Substitutions in a minibinder against a YdhG-like domain-containing protein

The site on this YdhG-like domain-containing protein posed a problem of mixed chemistry: its helices presented acidic side chains beside aliphatic and aromatic ones, next to an N-terminal loop. A binder had to cover this surface while compensating for the water stripped from its polar groups.

Target sequence: MTPPSQLDQFLASYDEQIIYNALVLRELVISTLPDITEQIDVSAKMIAYCYGNKYAELICVIIPSKKGLKLGFNRGTSLPDPNGLLKGTGKISRYVEIKKTEDIQDPAVKVLIEEGLKLYREQITK

Starting 85-residue minibinder: MEELLREARRSPEYVEEVFRFVEAAKRGAPFDPSSLSPEARKILRRIKRFLFRRVGVKKPPPLSDENYISFLYIFLKRLRRRIRQ

All structures and effects on binding were computed rather than measured. Each candidate carried substitutions in the best binder up to that point, termed the parent sequence.

Candidate 1. Val55Asn replaced a helix 3 residue that rested against target Tyr20. Predicted target engagement was reduced, and the parent sequence was kept. Asn55 only grazed Tyr20 and its surroundings, and binder Leu51 lost contact with target Glu16, although binder Arg82 gained a salt bridge there. A polar amide was probably a poorer partner for the aromatic ring.

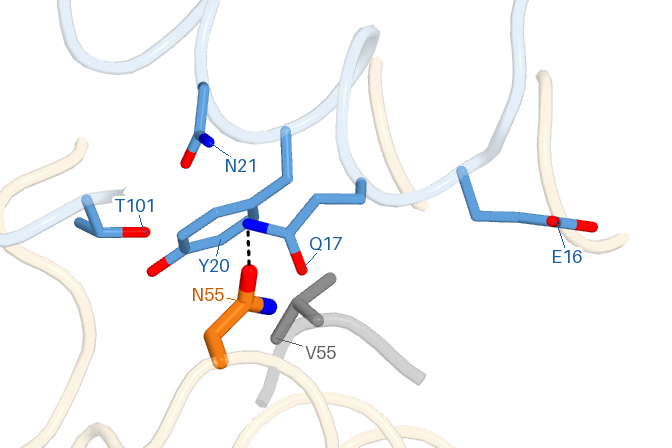
Val55Asn with target Glu16, Gln17, Tyr20, Asn21 and Thr101, showing the old side chain in gray, the new one in orange and target residues in blue. Here and below, any dashes link polar atoms that lie close in one sampled model; the text counts only contacts that most of the models share.

Candidate 2. Arg54Val/Ser70Ala altered a helix 3 arginine that formed salt bridges with target Asp15 and Glu16, and a helix 4 serine hydrogen-bonded to target Asp8. Recognition was predicted to deteriorate, and the pair was dropped. Val54 lay against target Gln17, while Ala70 scarcely reached Asp8. Both positions lost polar interactions, so neither could be singled out.

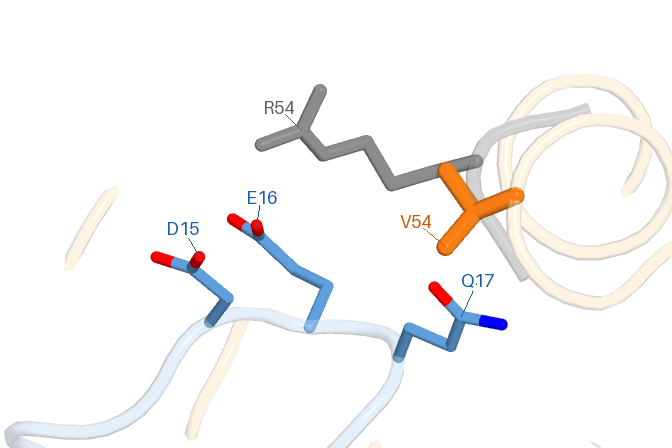
Arg54Val with target Asp15, Glu16 and Gln17.

Candidate 3. Phe21Leu/Phe71Leu changed a helix 2 residue without persistent target contact and a helix 4 ring seated on target Ile19, Tyr20 and Leu23. Computed affinity was roughly maintained, and the parent sequence stood. Leu71 retained only Tyr20, suggesting that a smaller hydrophobic side chain could suffice, at least in this pairing.

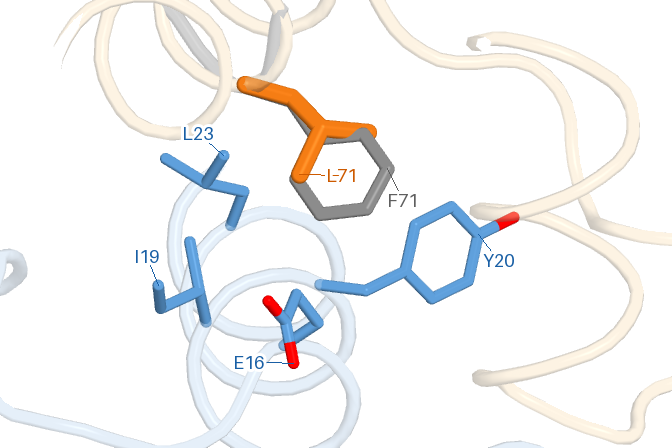
Phe71Leu with target Glu16, Ile19, Tyr20 and Leu23.

Candidate 4. Tyr73Phe removed the hydroxyl from a helix 4 ring lying against target Asp8. Modelled engagement was comparable to that of the parent sequence, which was retained. Phe73 merely brushed target Pro4 and Asp8, so the hydroxyl and the closer packing apparently contributed little in this background.

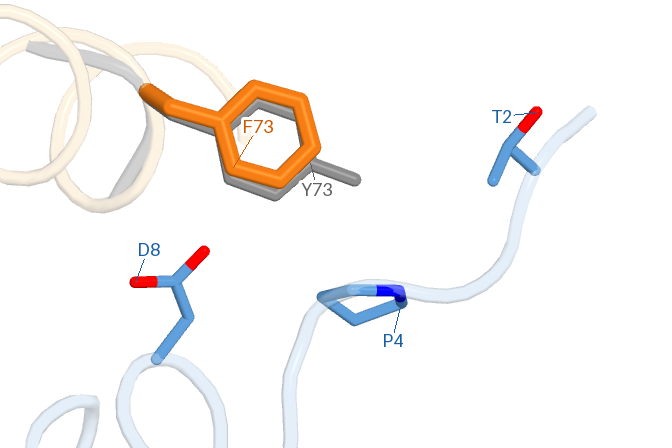
Tyr73Phe with target Thr2, Pro4 and Asp8.

Candidate 5. Phe71Tyr/Arg78Ile modified the ring on the target's Ile19, Tyr20 and Leu23 patch, along with a helix 4 arginine that hydrogen-bonded to the backbone of target Ala12 and Tyr14 and paired with Glu16. Predicted recognition deteriorated sharply, and the candidate was discarded. No reliable binding arrangement emerged. Burying a hydroxyl, losing the arginine's polar network, or both may have been responsible.

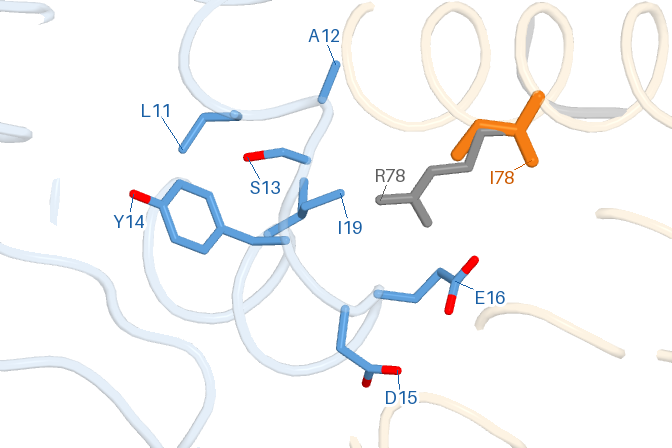
Arg78Ile, laid onto the parent's pose, with target Leu11 through Glu16 and Ile19.

Candidate 6. Glu23Ser/Lys77Met replaced a helix 2 glutamate lacking stable target contact and a helix 4 lysine that skimmed target Pro4. Predicted affinity improved, and this became the parent sequence. Ser23 made a backbone hydrogen bond with target Thr2, and Met77 packed against Pro4. Binder Ile74 and Arg78 gained packing against target Leu11 and Ala12, respectively, while binder Ser64 and Ser70 lost hydrogen bonds. Methionine plausibly suited the nonpolar proline ring, and removing glutamate may have eased repulsion from the acidic site, but the contributions were not separated.

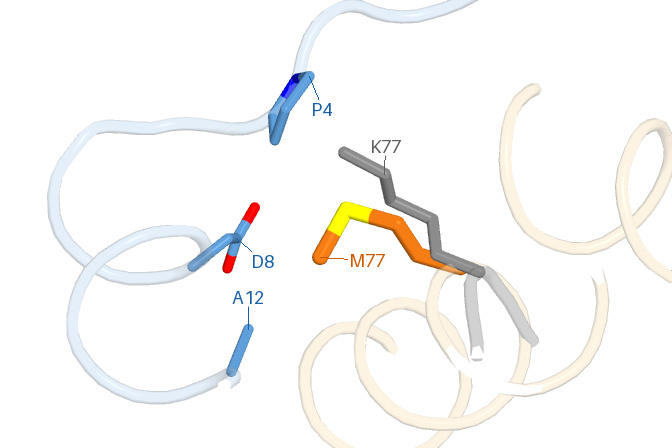
Lys77Met with target Pro4, Asp8 and Ala12.

Candidate 7. Phe75Arg introduced a positive charge where a helix 4 ring leaned on target Glu16. Modelled engagement was greatly reduced, and phenylalanine was kept. The binder could not be placed with confidence. Despite the nearby acid, this position probably needed nonpolar packing more than a complementary charge.

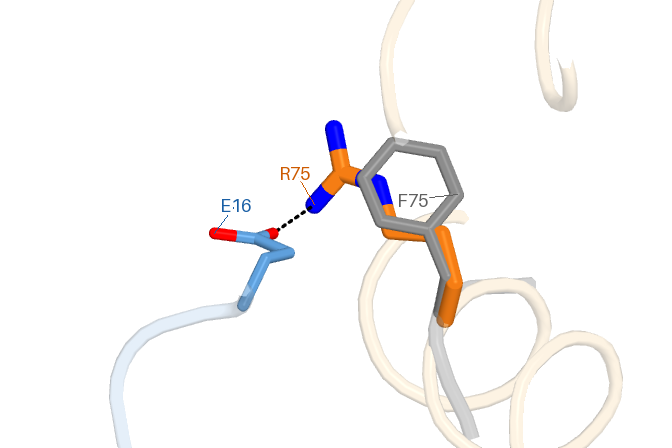
Phe75Arg with target Glu16.

Candidate 8. Asn67Gln lengthened a helix 4 amide that hydrogen-bonded to target Arg26 and Glu27. Recognition was expected to continue essentially unaltered, and the substitution was not adopted. Gln67 made only glancing contacts, while binder Pro62 settled against target Tyr20 and Val24. The hydrogen bonds were perhaps dispensable or offset by this packing.

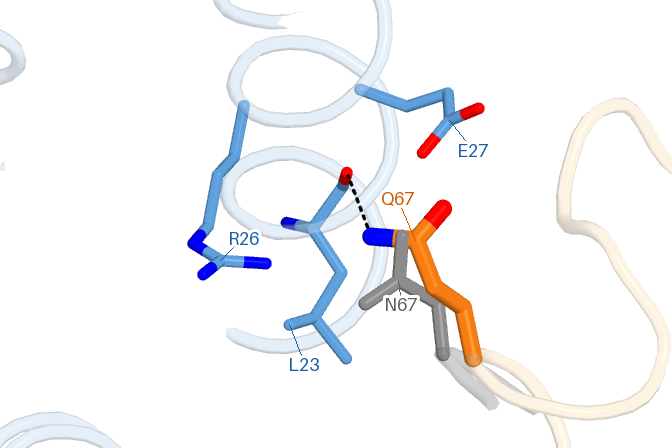
Asn67Gln with target Leu23, Arg26 and Glu27.

Candidate 9. Phe71Val/Ile74Arg changed the ring on the target's hydrophobic patch and a helix 4 isoleucine nestled among target Asp8, Leu11, Ala12 and Ile19. Computed affinity worsened greatly, and neither substitution was kept. The complex had no dependable geometry. A long, charged side chain probably fitted poorly in the isoleucine's largely nonpolar niche, although the smaller Val71 could also have contributed.

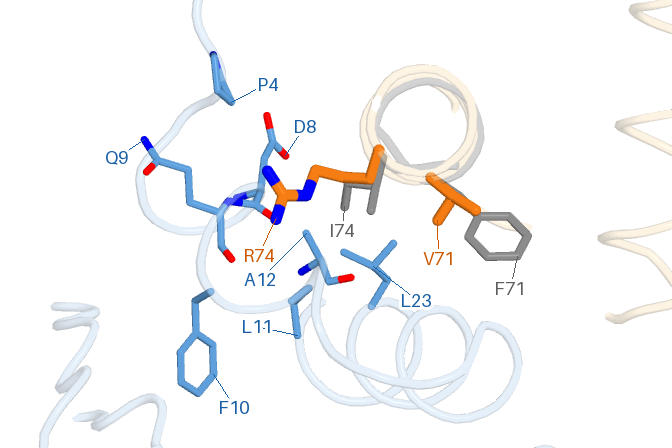
Phe71Val/Ile74Arg, laid onto the parent's pose, with target Pro4, Asp8 through Ala12, and Leu23.

Candidate 10. Arg54Tyr/Tyr73Trp replaced the arginine paired with target Asp15 and Glu16, and a tyrosine that now hydrogen-bonded to the target Thr2 backbone while touching Pro4 and Asp8. Predicted engagement fell far below that of the parent sequence, which stood. Tyr54 contacted both acids and hydrogen-bonded to Asp15, but formed no salt bridges. Trp73 kept its packing without the hydrogen bond, and binder Met77 lost target Pro4. The bulky indole may have disturbed this region, though its effect was not isolated.

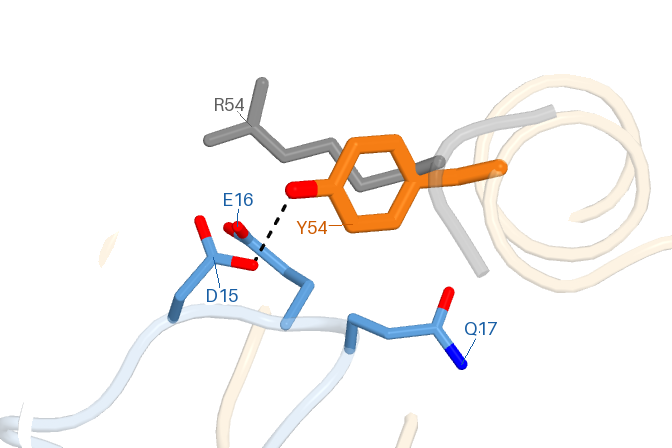
Arg54Tyr with target Asp15, Glu16 and Gln17.

Candidate 11. Arg81Ala truncated a helix 4 residue with no sustained target contact. Recognition was predicted to remain much the same, and the parent sequence was retained. Ala81 likewise made no lasting contact, consistent with a position outside the working interface.

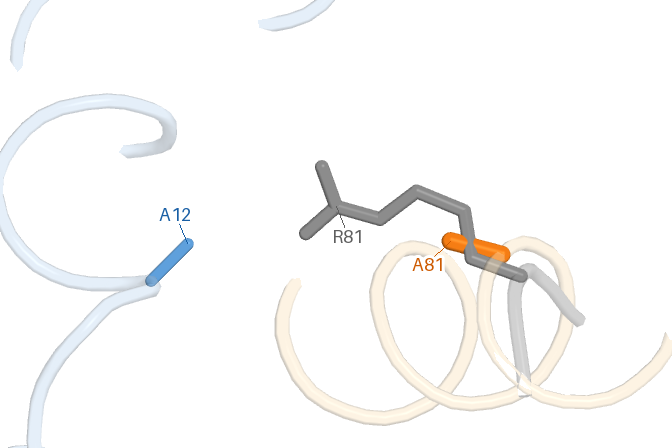
Arg81Ala with target Ala12.

Candidate 12. Phe71Glu put an acid in place of the ring covering target Ile19, Tyr20 and Leu23. Modelled affinity dropped steeply, and the substitution was rejected. The binding mode was left uncertain. A carboxylate would probably be costly to desolvate against this hydrophobic patch, particularly near target Glu16.

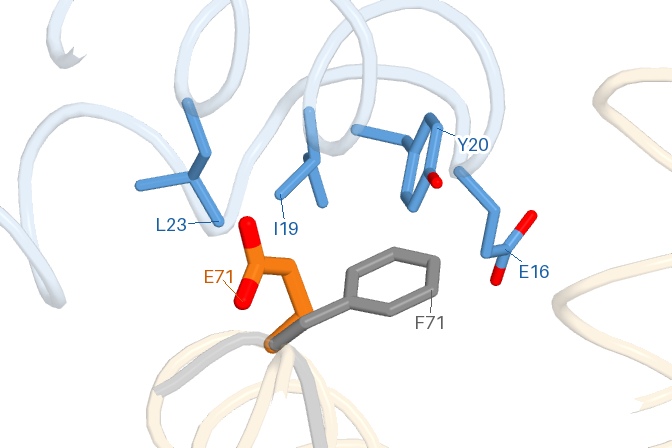
Phe71Glu, laid onto the parent's pose, with target Glu16, Ile19, Tyr20 and Leu23.

Candidate 13. Arg54Val, now alone, replaced the arginine bridging target Asp15 and Glu16. Computed engagement was comparable, leaving the parent sequence unchanged. Val54 hardly reached Glu16, suggesting that these salt bridges added little. The decline in candidate 2 might therefore have reflected Ser70Ala or the combination, although the parent differed.

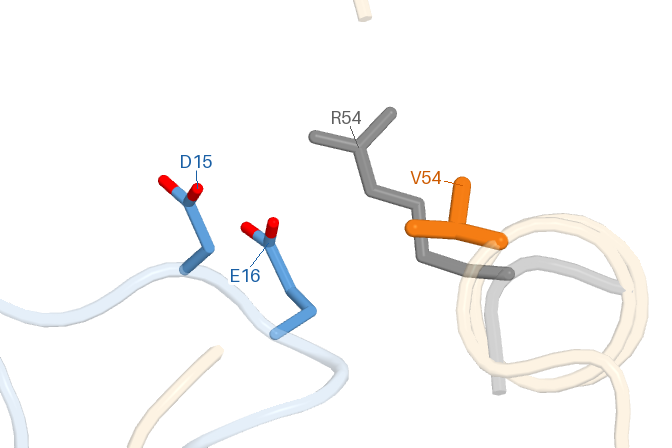
Arg54Val with target Asp15 and Glu16.

Candidate 14. Val55Leu extended the aliphatic side chain beside target Tyr20. Recognition was predicted to improve greatly, and this became the parent sequence. Leu55 kept the Tyr20 contact and added a backbone hydrogen bond with target Gln17. Binder Tyr68 also came against Tyr20, while binder Arg54 lost its salt bridge to target Asp15. Taken with Val55Asn, this suggested that a longer nonpolar side chain helped enclose the target ring.

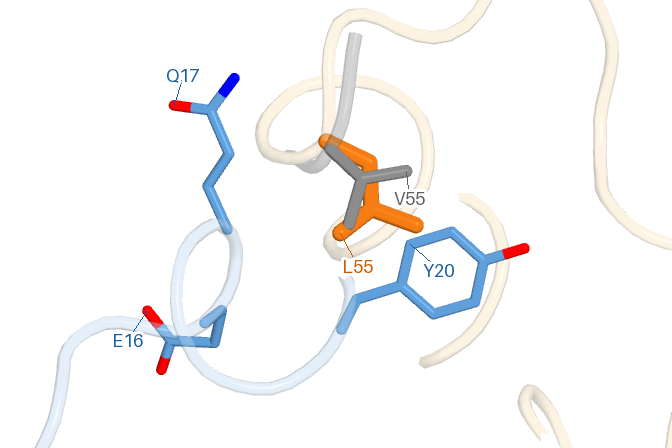
Val55Leu with target Glu16, Gln17 and Tyr20.

Candidate 15. Asp65Glu lengthened an acidic loop residue in marginal contact with target Tyr20. Predicted affinity worsened, and aspartate was kept. Glu65 had no persistent target contact, and binder Ser70 lost its packing against target Leu23. These small changes did not clearly explain the result.

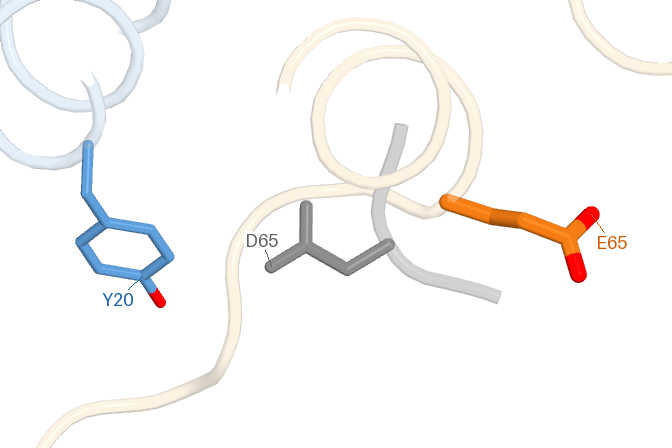
Asp65Glu with target Tyr20.

Candidate 16. Asn67Val/Tyr73Phe altered an asparagine now resting on target Leu23 and Val24, and the tyrosine hydrogen-bonded to the target Thr2 backbone. Modelled engagement was reduced, and the pair was dropped. Val67 touched target Tyr20, Leu23 and Glu27, while binder Tyr68 lost Tyr20. Phe73 packed against target Thr2, Pro4 and Asp8 without the hydrogen bond. Either loss could have mattered, although Tyr73Phe alone had been neutral in the starting design.

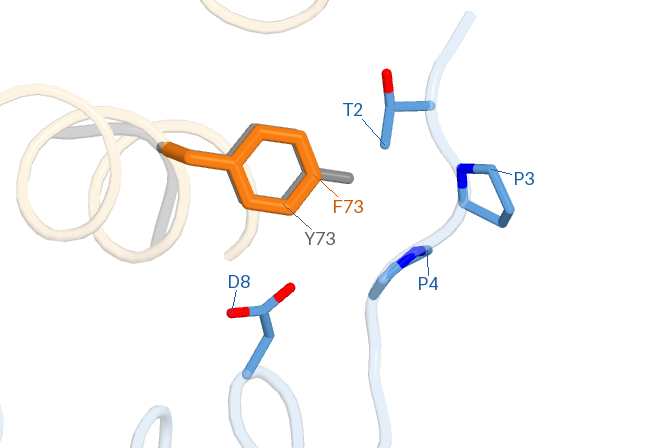
Tyr73Phe with target Thr2, Pro3, Pro4 and Asp8.

Candidate 17. Phe19Ile/Arg27Gln changed helix 2, where the phenylalanine touched target Met1 and the arginine both packed against and hydrogen-bonded to target Thr2. Recognition was expected to deteriorate, and the parent sequence stood. Ile19 still touched Met1, but Gln27 kept only the hydrogen bond. Binder Ser23 lost its bond to Thr2, and binder Ser70 lost target Leu23. A looser hold on the target's N-terminus was a plausible cause, attributable to neither substitution alone.

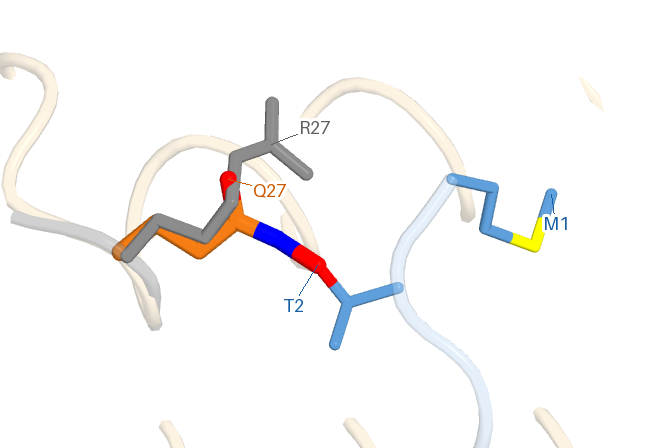
Arg27Gln with target Met1 and Thr2.

Candidate 18. Arg78Lys exchanged the cation that bonded to the backbone of target Ala12 and Tyr14 and paired with Glu16. Computed affinity was about the same, and the parent sequence was retained. Lys78 reproduced these interactions, suggesting that either long, positively charged donor could serve.

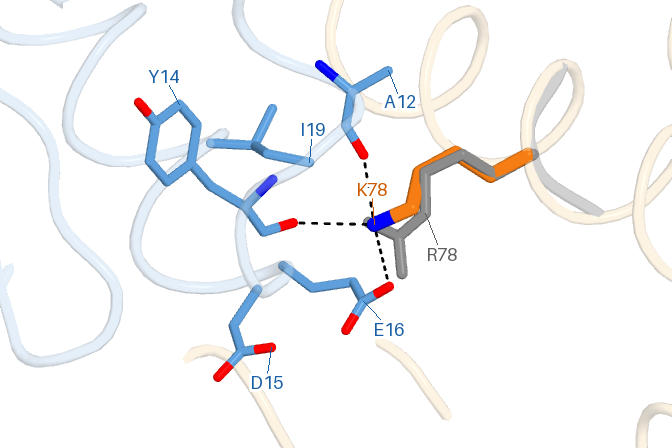
Arg78Lys with target Ala12, Tyr14, Asp15, Glu16 and Ile19.

Candidate 19. Phe21Leu/Arg78Lys combined the same exchange beside target Ala12, Tyr14 and Glu16 with one at a helix 2 position lacking stable target contact. Predicted engagement improved, and both substitutions were carried forward. Lys78 preserved the polar network, Leu21 remained off the interface, and binder Tyr73 gained packing against target Thr2. Comparison with candidate 18 pointed to Phe21Leu, at least alongside Lys78. Any effect was presumably indirect and dependent on context, since candidate 3 had shown no gain.

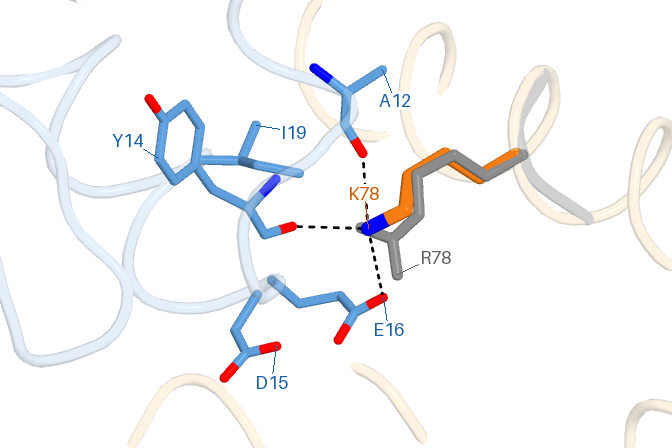
Arg78Lys with target Ala12, Tyr14, Asp15, Glu16 and Ile19.

Candidate 19 was the best design overall. It carried Phe21Leu/Glu23Ser/Val55Leu/Lys77Met/Arg78Lys and was predicted to bind far better than the starting design, through a confidently modelled interface.

Final sequence: MEELLREARRSPEYVEEVFRLVSAAKRGAPFDPSSLSPEARKILRRIKRFLFRRLGVKKPPPLSDENYISFLYIFLMKLRRRIRQ

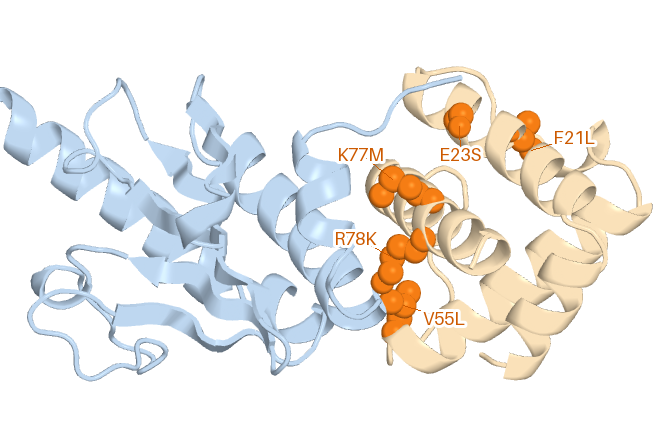
The final complex, with the target in pale blue, the binder in pale orange and side chains differing from the start as orange spheres.

Overall, the predictions favored a hydrophobic face on binder helix 4, with Phe71 against target Ile19 and Tyr20, Ile74 among Leu11, Ala12 and Ile19, and Phe75 against Glu16. Leucine appeared tolerable at binder position 71 and was preferred to valine or asparagine at 55, where it joined binder Tyr68 around target Tyr20. Binder position 78 suited lysine or arginine, able to reach both the target backbone and Glu16. Near the target's N-terminus, the favored designs combined binder Ser23, Arg27, Tyr73 and Met77, with Lys26 paired to target Asp8, although their individual contributions were unresolved.

The predictions disfavored charge at binder positions 71 and 75, probably also at 74, and a polar amide at 55. Pairs containing isoleucine at 78 or tryptophan at 73 also fared very poorly. By contrast, binder Arg54 and Arg81 could each be shortened with little predicted cost. Despite the site's acidity, the models favored close nonpolar packing supported by a precisely placed cation.